The surface this binder covers is built mostly of β-strands and their adjoining loops, and it mixes aromatic and other nonpolar groups with acidic and basic side chains. It belongs to a hypervirulence associated protein TUDOR domain-containing protein from Dikarya. The binder is a nanobody of 115 residues, numbered sequentially rather than by an antibody scheme.

Target sequence: MCDNKVTDKHENVINPGDYVGTKIRGGMHEGHVEEIIMDQKRAEEVAVKNPPKVRFKNKNGKMVAHNPSTLEINDTQ

Starting binder: QLQLVESGGGLVQAGGSMRLSCAASRNIEYYTMGWHRQAPGKQRELVAKIRLERTDYADSVKGRFTISRDNTKNTVYLQMNSLKVEDTAVYYCAAQWGRSGEEYWGQGTQVTVSS

Predicted structure:
């Protein structure tokens, strides 16, 4: 399609720079979106599976990637 | 998962001051943190909230109460000045991720203002 829109668990559009989070075992992954991975070629380059994925640096500095539907955008308003 | 523990409540004379603390079990930087209170026989009401650098207060406490936080200590504070008998309530710390996220609550701390 003509754009790379993906939505979080509440159907809000996720954009690069948004602060997102998801629960994980024992805590939470959260950080600013660095990249939205839509195609298989890019997914292979960054070693993620089954696009689309939202890639961000967690607070511990580790890069993580999650399905958009598991994320929640942290509303700054 | 996120645990909140309030402290600092007690008995204080009207006109006095008191500071409540809410210790969180993990980083709270991107949570909306708030203080609520419930007086006997009344509904729980929002007193103050803080998100990032923005604060908001109930009209009844504006100018008298100040919410603040220290992210390095995972702690939120409520400074209460010029206390009134009407401020008597159980005060609860609350946390929420975003507008739609799960709400987390402490067990509360009693504040009693005597005349």

All structures here are modeled, and every effect on binding is a computed estimate, untested by experiment.

At the outset, binder Trp97 in CDR3 lies across target Tyr19, Val20, Gly21, Met28, Glu30, Glu72 and Asn74. CDR1 meets target Tyr19, His32, Lys59 and Asn74, while CDR2 follows target Asn74 to Thr76. Each step mutates the parent sequence, meaning the best design so far, and is compared with it.

Should p.Tyr30Pro be adopted, the target is predicted to be held far more weakly. In CDR1, binder Tyr30 rests on target Tyr19 and hydrogen-bonds to target His32 and, through its backbone, Asn74. The variant cannot be placed reliably, plausibly because proline lacks both the aromatic ring and a backbone NH.

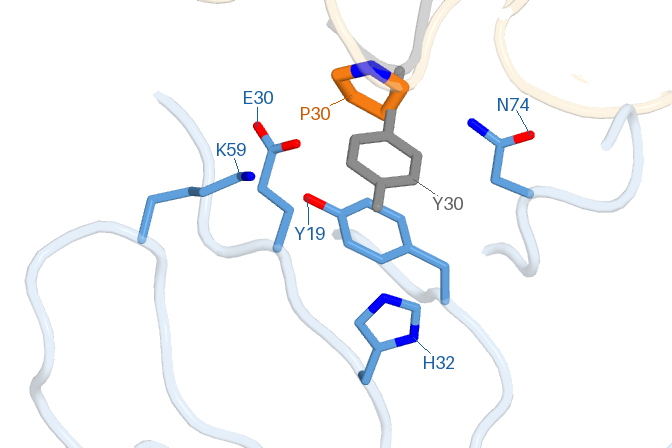
The p.Tyr30Pro site, with the old side chain gray, the new one orange, and target Tyr19, His32 and Asn74 blue. The close-ups each come from a single predicted structure, whose polar contacts are dashed; the text follows the consensus of the predictions, so the two can differ.

In the model, p.Glu102Thr renders the binder much less sticky toward the target. Binder Glu102, in CDR3, forms a salt bridge with target Lys23, which a short, neutral threonine cannot reproduce. No dependable bound arrangement emerges, suggesting that this parent relies on its contact with the lysine.

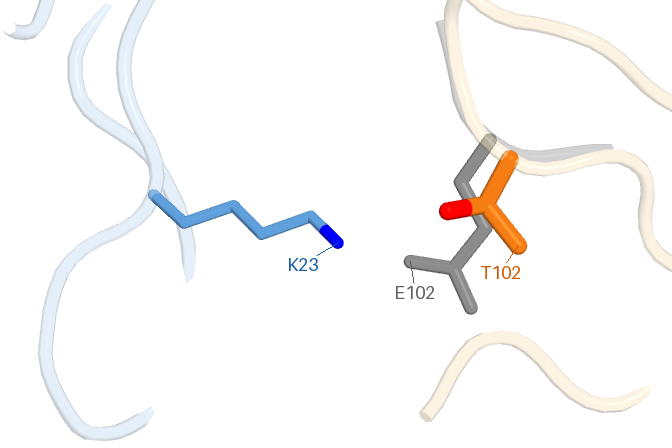
The p.Glu102Thr site beside target Lys23.

If p.Arg51Glu is applied, binding is expected to stay about flat. In CDR2, binder Arg51 hydrogen-bonds to target Asn74 and lies against Asp75 and Thr76; glutamate keeps only the Thr76 contact. New contacts may compensate: binder Leu52 touches target Gln77, and binder Trp97 and Arg99 hydrogen-bond to target Glu72 and Asp75, respectively. The parent sequence stands.

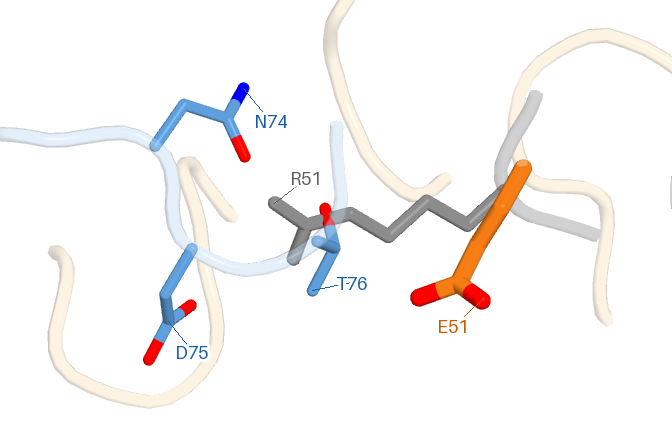
The p.Arg51Glu site with target Asn74, Asp75 and Thr76.

The pair p.Tyr31Phe + p.Glu102His underperforms the parent sequence in predicted binding. Binder Tyr31 in CDR1 only grazes target Met28, whereas histidine at binder position 102 removes the charge paired with target Lys23. The latter seems the likelier cause, but the variant has no trustworthy placement and the two effects cannot be separated.

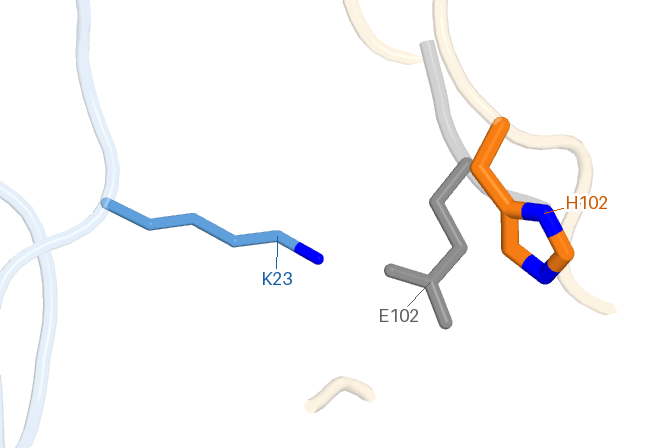
The p.Glu102His site beside target Lys23.

Grafting p.Tyr30Ser onto the parent sequence loosens its predicted grip on the target. Serine retains a hydroxyl but is probably too short to cover target Tyr19 or reach His32 as tyrosine does. Its actual contacts remain uncertain.

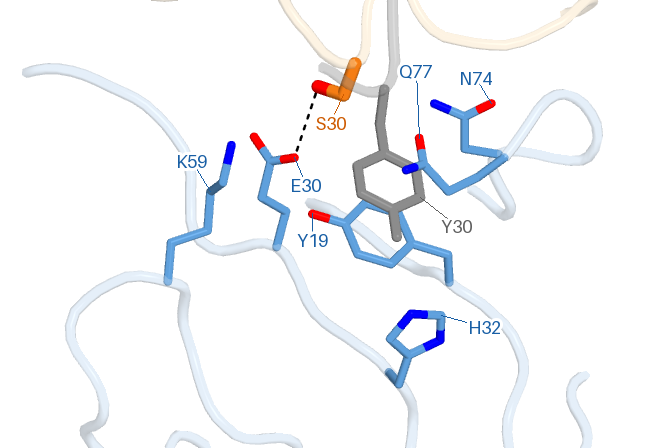
The p.Tyr30Ser site with target Tyr19, His32 and Asn74.

Should p.Tyr30Ile + p.Tyr104Glu be adopted, a far weaker hold is expected, and no convincing complex is found. Binder Tyr104 in CDR3 merely brushes target Lys23, so suspicion falls on the ring lost from binder position 30. A branched aliphatic group may fit target Tyr19 poorly, though this step does not isolate it.

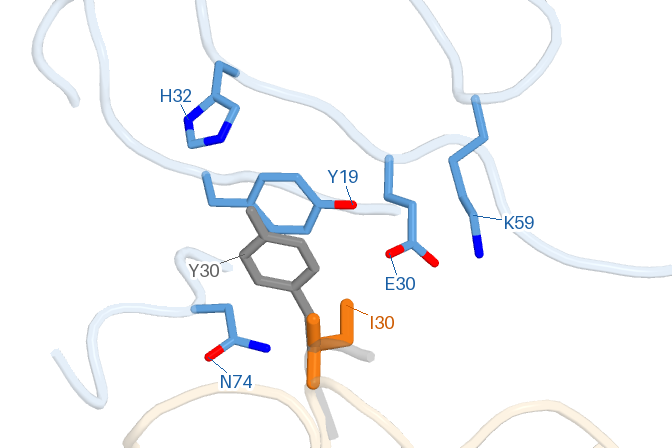
The p.Tyr30Ile site with target Tyr19, His32 and Asn74.

As modeled, p.Gly101Tyr makes the binder stickier toward the target. Binder Gly101 in CDR3 offers only a backbone hydrogen bond to target Glu72, while tyrosine lies against target Thr22, Lys23 and Met28. The added surface apparently outweighs lost packing by binder Arg51 and Arg99, and even the loss of the salt bridge from binder Glu102 to target Lys23. That bridge thus seems dispensable once a ring engages the lysine. The mutation is carried forward.

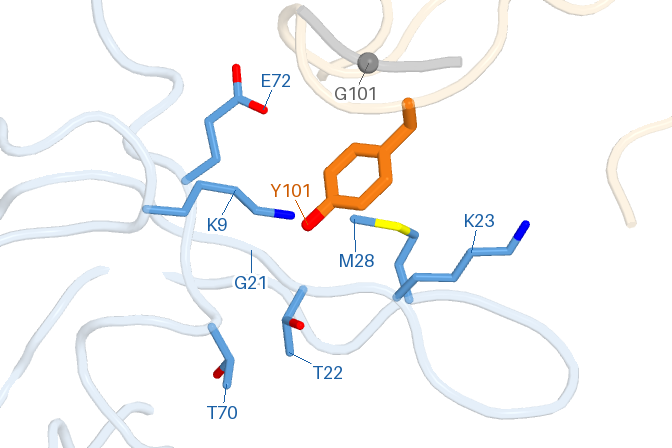
The p.Gly101Tyr site, with the old binder laid onto the new pose, near target Thr22, Lys23, Met28 and Glu72.

If p.Trp97Lys is applied, computed binding goes down sharply. The binder's indole covers the target strands around Tyr19, Gly21 and Met28 and, in this parent, hydrogen-bonds to target Glu30. Lysine yields no reliable complex despite the nearby acids, suggesting that charge cannot replace a broad, flat surface.

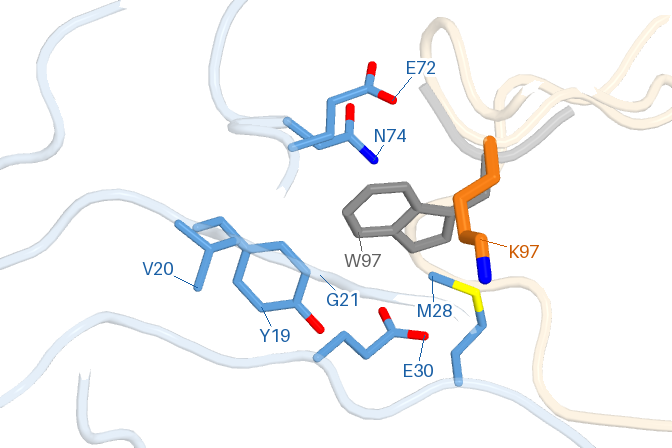
The p.Trp97Lys variant laid onto the earlier pose, with target Tyr19, Gly21, Met28 and Glu30.

The mutation p.Ser100Asn falls short of the parent sequence in predicted binding. In CDR3, binder Ser100 touches target Lys9 and hydrogen-bonds to His10 and Glu72. Asparagine engages only His10, and neighboring binder Arg99 loses its backbone bond to target Glu72. The longer side chain may displace the loop, at a cost that gains elsewhere do not repay.

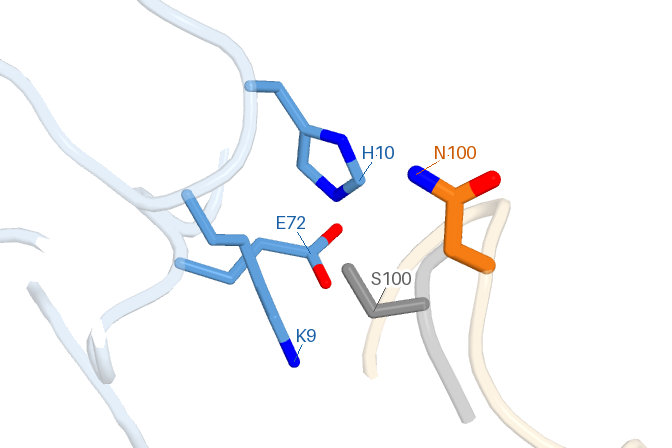
The p.Ser100Asn site with target Lys9, His10 and Glu72.

Grafting p.Tyr30Trp + p.Trp97Ile onto the parent sequence greatly loosens its modeled grip, leaving the bound orientation unresolved. Both original binder residues touch target Tyr19; one ring is enlarged and the other removed. Given the lysine result, losing binder Trp97 is the more plausible cause, although the pair alone cannot establish this.

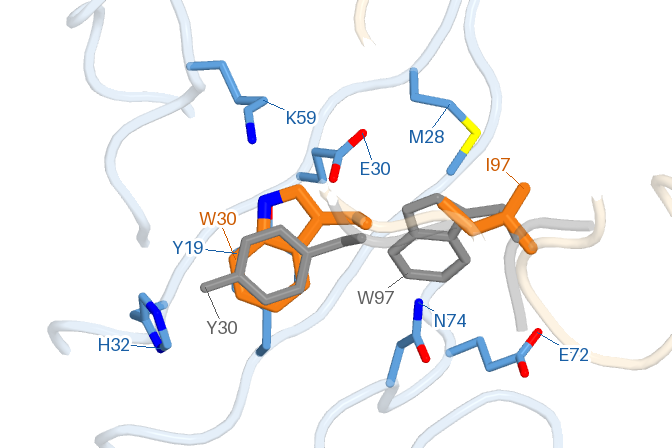
The p.Tyr30Trp + p.Trp97Ile variant laid onto the earlier pose, with target Tyr19, Met28, His32 and Asn74.

Should p.Asn27Asp + p.Tyr30Trp be adopted, the target is predicted to be held more tightly. In CDR1, binder Asp27 turns a hydrogen bond with target Lys59 into a salt bridge, complementing the lysine's charge. Binder Trp30 gives up the hydrogen bond to target His32 but spreads over Tyr19, His32, Asn74 and Asp75, keeping the backbone bond to Asn74. Either change could contribute, and both enter the parent sequence.

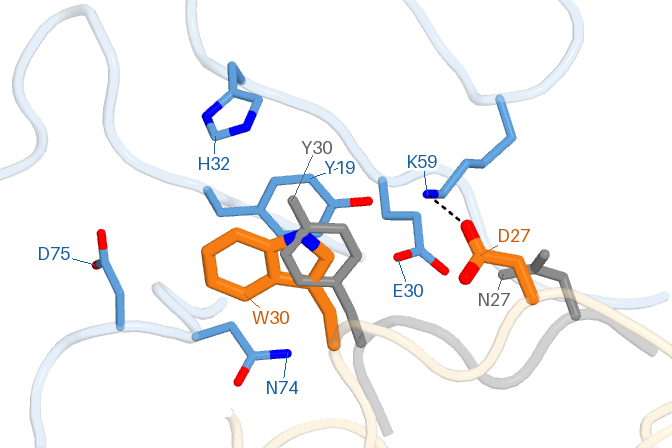
The p.Asn27Asp + p.Tyr30Trp sites with target Tyr19, His32, Lys59 and Asn74.

By calculation, p.Tyr104Asp renders the binder stickier toward the target. Neither side chain at this CDR3 position makes a lasting target contact. Elsewhere, binder Asp27 settles against target Lys59, while binder Trp30 and Tyr101 lose touch with target His32 and Met28, respectively. These shifts do not explain the gain. The mutation is kept.

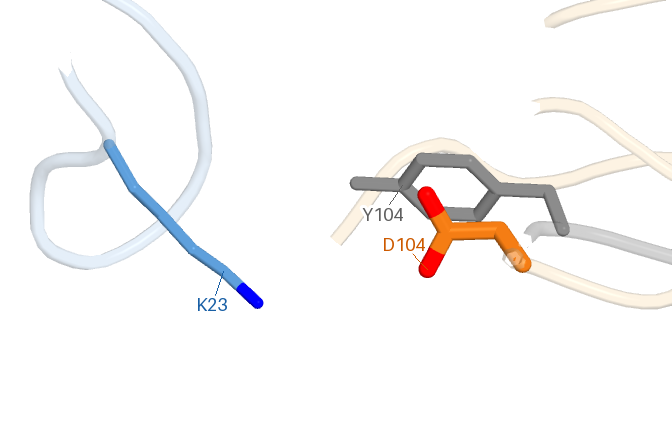
The p.Tyr104Asp site with target Lys23.

If p.Trp97Tyr is applied, binding is expected to drop steeply, and the binder finds no secure placement. Aromatic character alone therefore seems insufficient. The smaller ring probably cannot match both the indole's coverage of the target strands and its hydrogen bond to target Glu30.

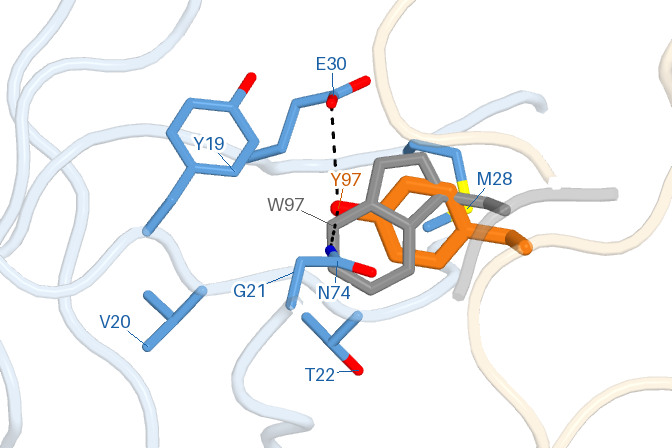
The p.Trp97Tyr site with target Tyr19, Gly21, Met28 and Glu30.

Tried on the current parent sequence, p.Ser100Asn again underperforms in predicted binding. This time asparagine touches and hydrogen-bonds to both target His10 and Glu72, but the backbone bonds from binder positions 99 and 100 to Glu72 disappear. Their loss in both asparagine steps suggests that the seating of the loop matters more than extra side-chain contacts.

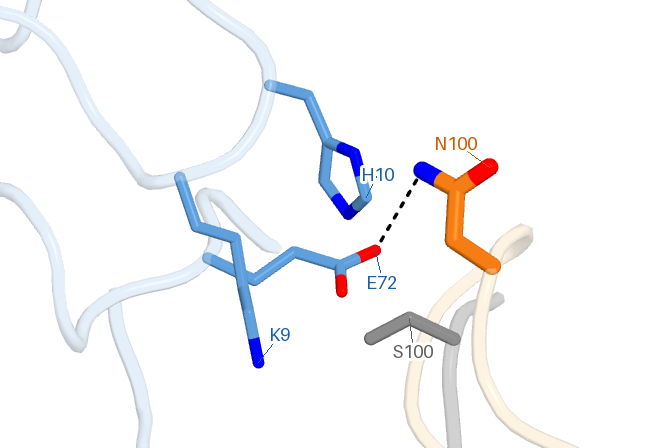
The p.Ser100Asn site beside target Lys9, His10 and Glu72.

Grafting p.Arg51His onto the parent sequence improves its predicted grip. Histidine keeps the hydrogen bond to target Asn74 and relinquishes arginine's bonds to Asp75, which now forms a salt bridge with binder Arg54. Binder Trp30 regains target His32 and binder Tyr101 hydrogen-bonds to target Lys9, while contacts with target Thr76 and Gln77 recede. A compact residue that still bonds to Asn74, as glutamate does not, may let the loops settle better. The mutation is retained.

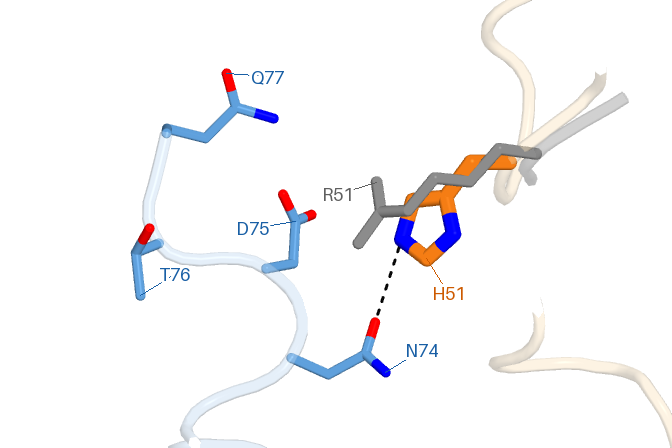
The p.Arg51His site with target Asn74, Asp75, Thr76 and Gln77.

Should p.Trp30Tyr be adopted, the target is expected to be held about equally tightly. Tyrosine preserves the contacts with target Tyr19 and Asn74, reaches Thr76, and hydrogen-bonds to His32 instead of leaning on it. CDR2 gains contacts, but binder Asp27 approaches the like-charged target Glu30. The tie hints that Asp27 drives the earlier paired gain, although the background has since changed. Trp30 stays in the parent sequence.

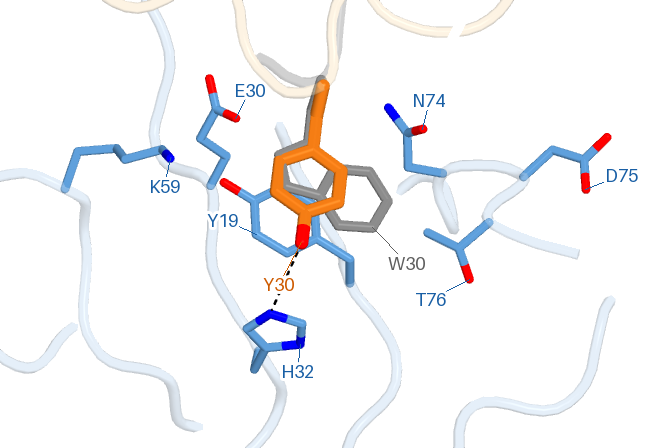
The p.Trp30Tyr site with target Tyr19, His32, Asn74 and Thr76.

The best design overall carries p.Asn27Asp + p.Tyr30Trp + p.Arg51His + p.Gly101Tyr + p.Tyr104Asp. It is predicted to bind far better than the starting binder, through a confidently modeled interface.

Final binder: QLQLVESGGGLVQAGGSMRLSCAASRDIEWYTMGWHRQAPGKQRELVAKIHLERTDYADSVKGRFTISRDNTKNTVYLQMNSLKVEDTAVYYCAAQWGRSYEEDWGQGTQVTVSS

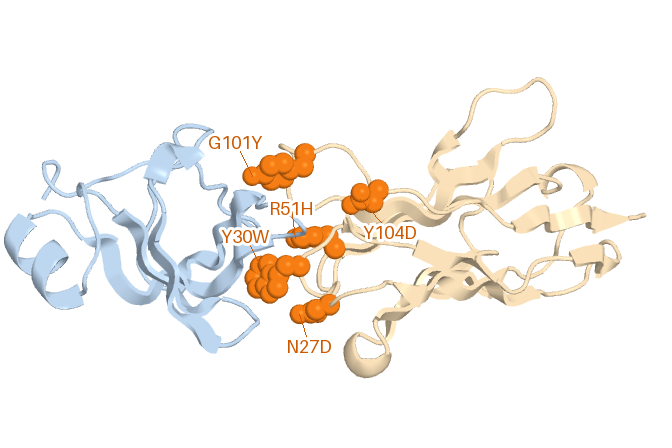
The whole final complex, with the target pale blue, the binder pale orange and the side chains that differ from the start as orange spheres.

The predictions favor a binder anchored by aromatic residues around target Tyr19: tryptophan at position 97, and tyrosine or tryptophan at position 30. Around this core they favor acidic binder residues 27 and 29 facing target Lys59, a small Ser100 that lets the CDR3 backbone meet target Glu72, and Tyr101 against target Lys23. In CDR2, the preferred arrangement pairs binder His51 with target Asn74 and binder Arg54 with target Asp75. Aspartate is also favored at binder position 104, for no evident structural reason. The changes they disfavor in the binder are replacing Trp97, even with tyrosine, removing the ring at position 30, enlarging Ser100 to asparagine, and giving up Glu102 while it provides the main hold on target Lys23.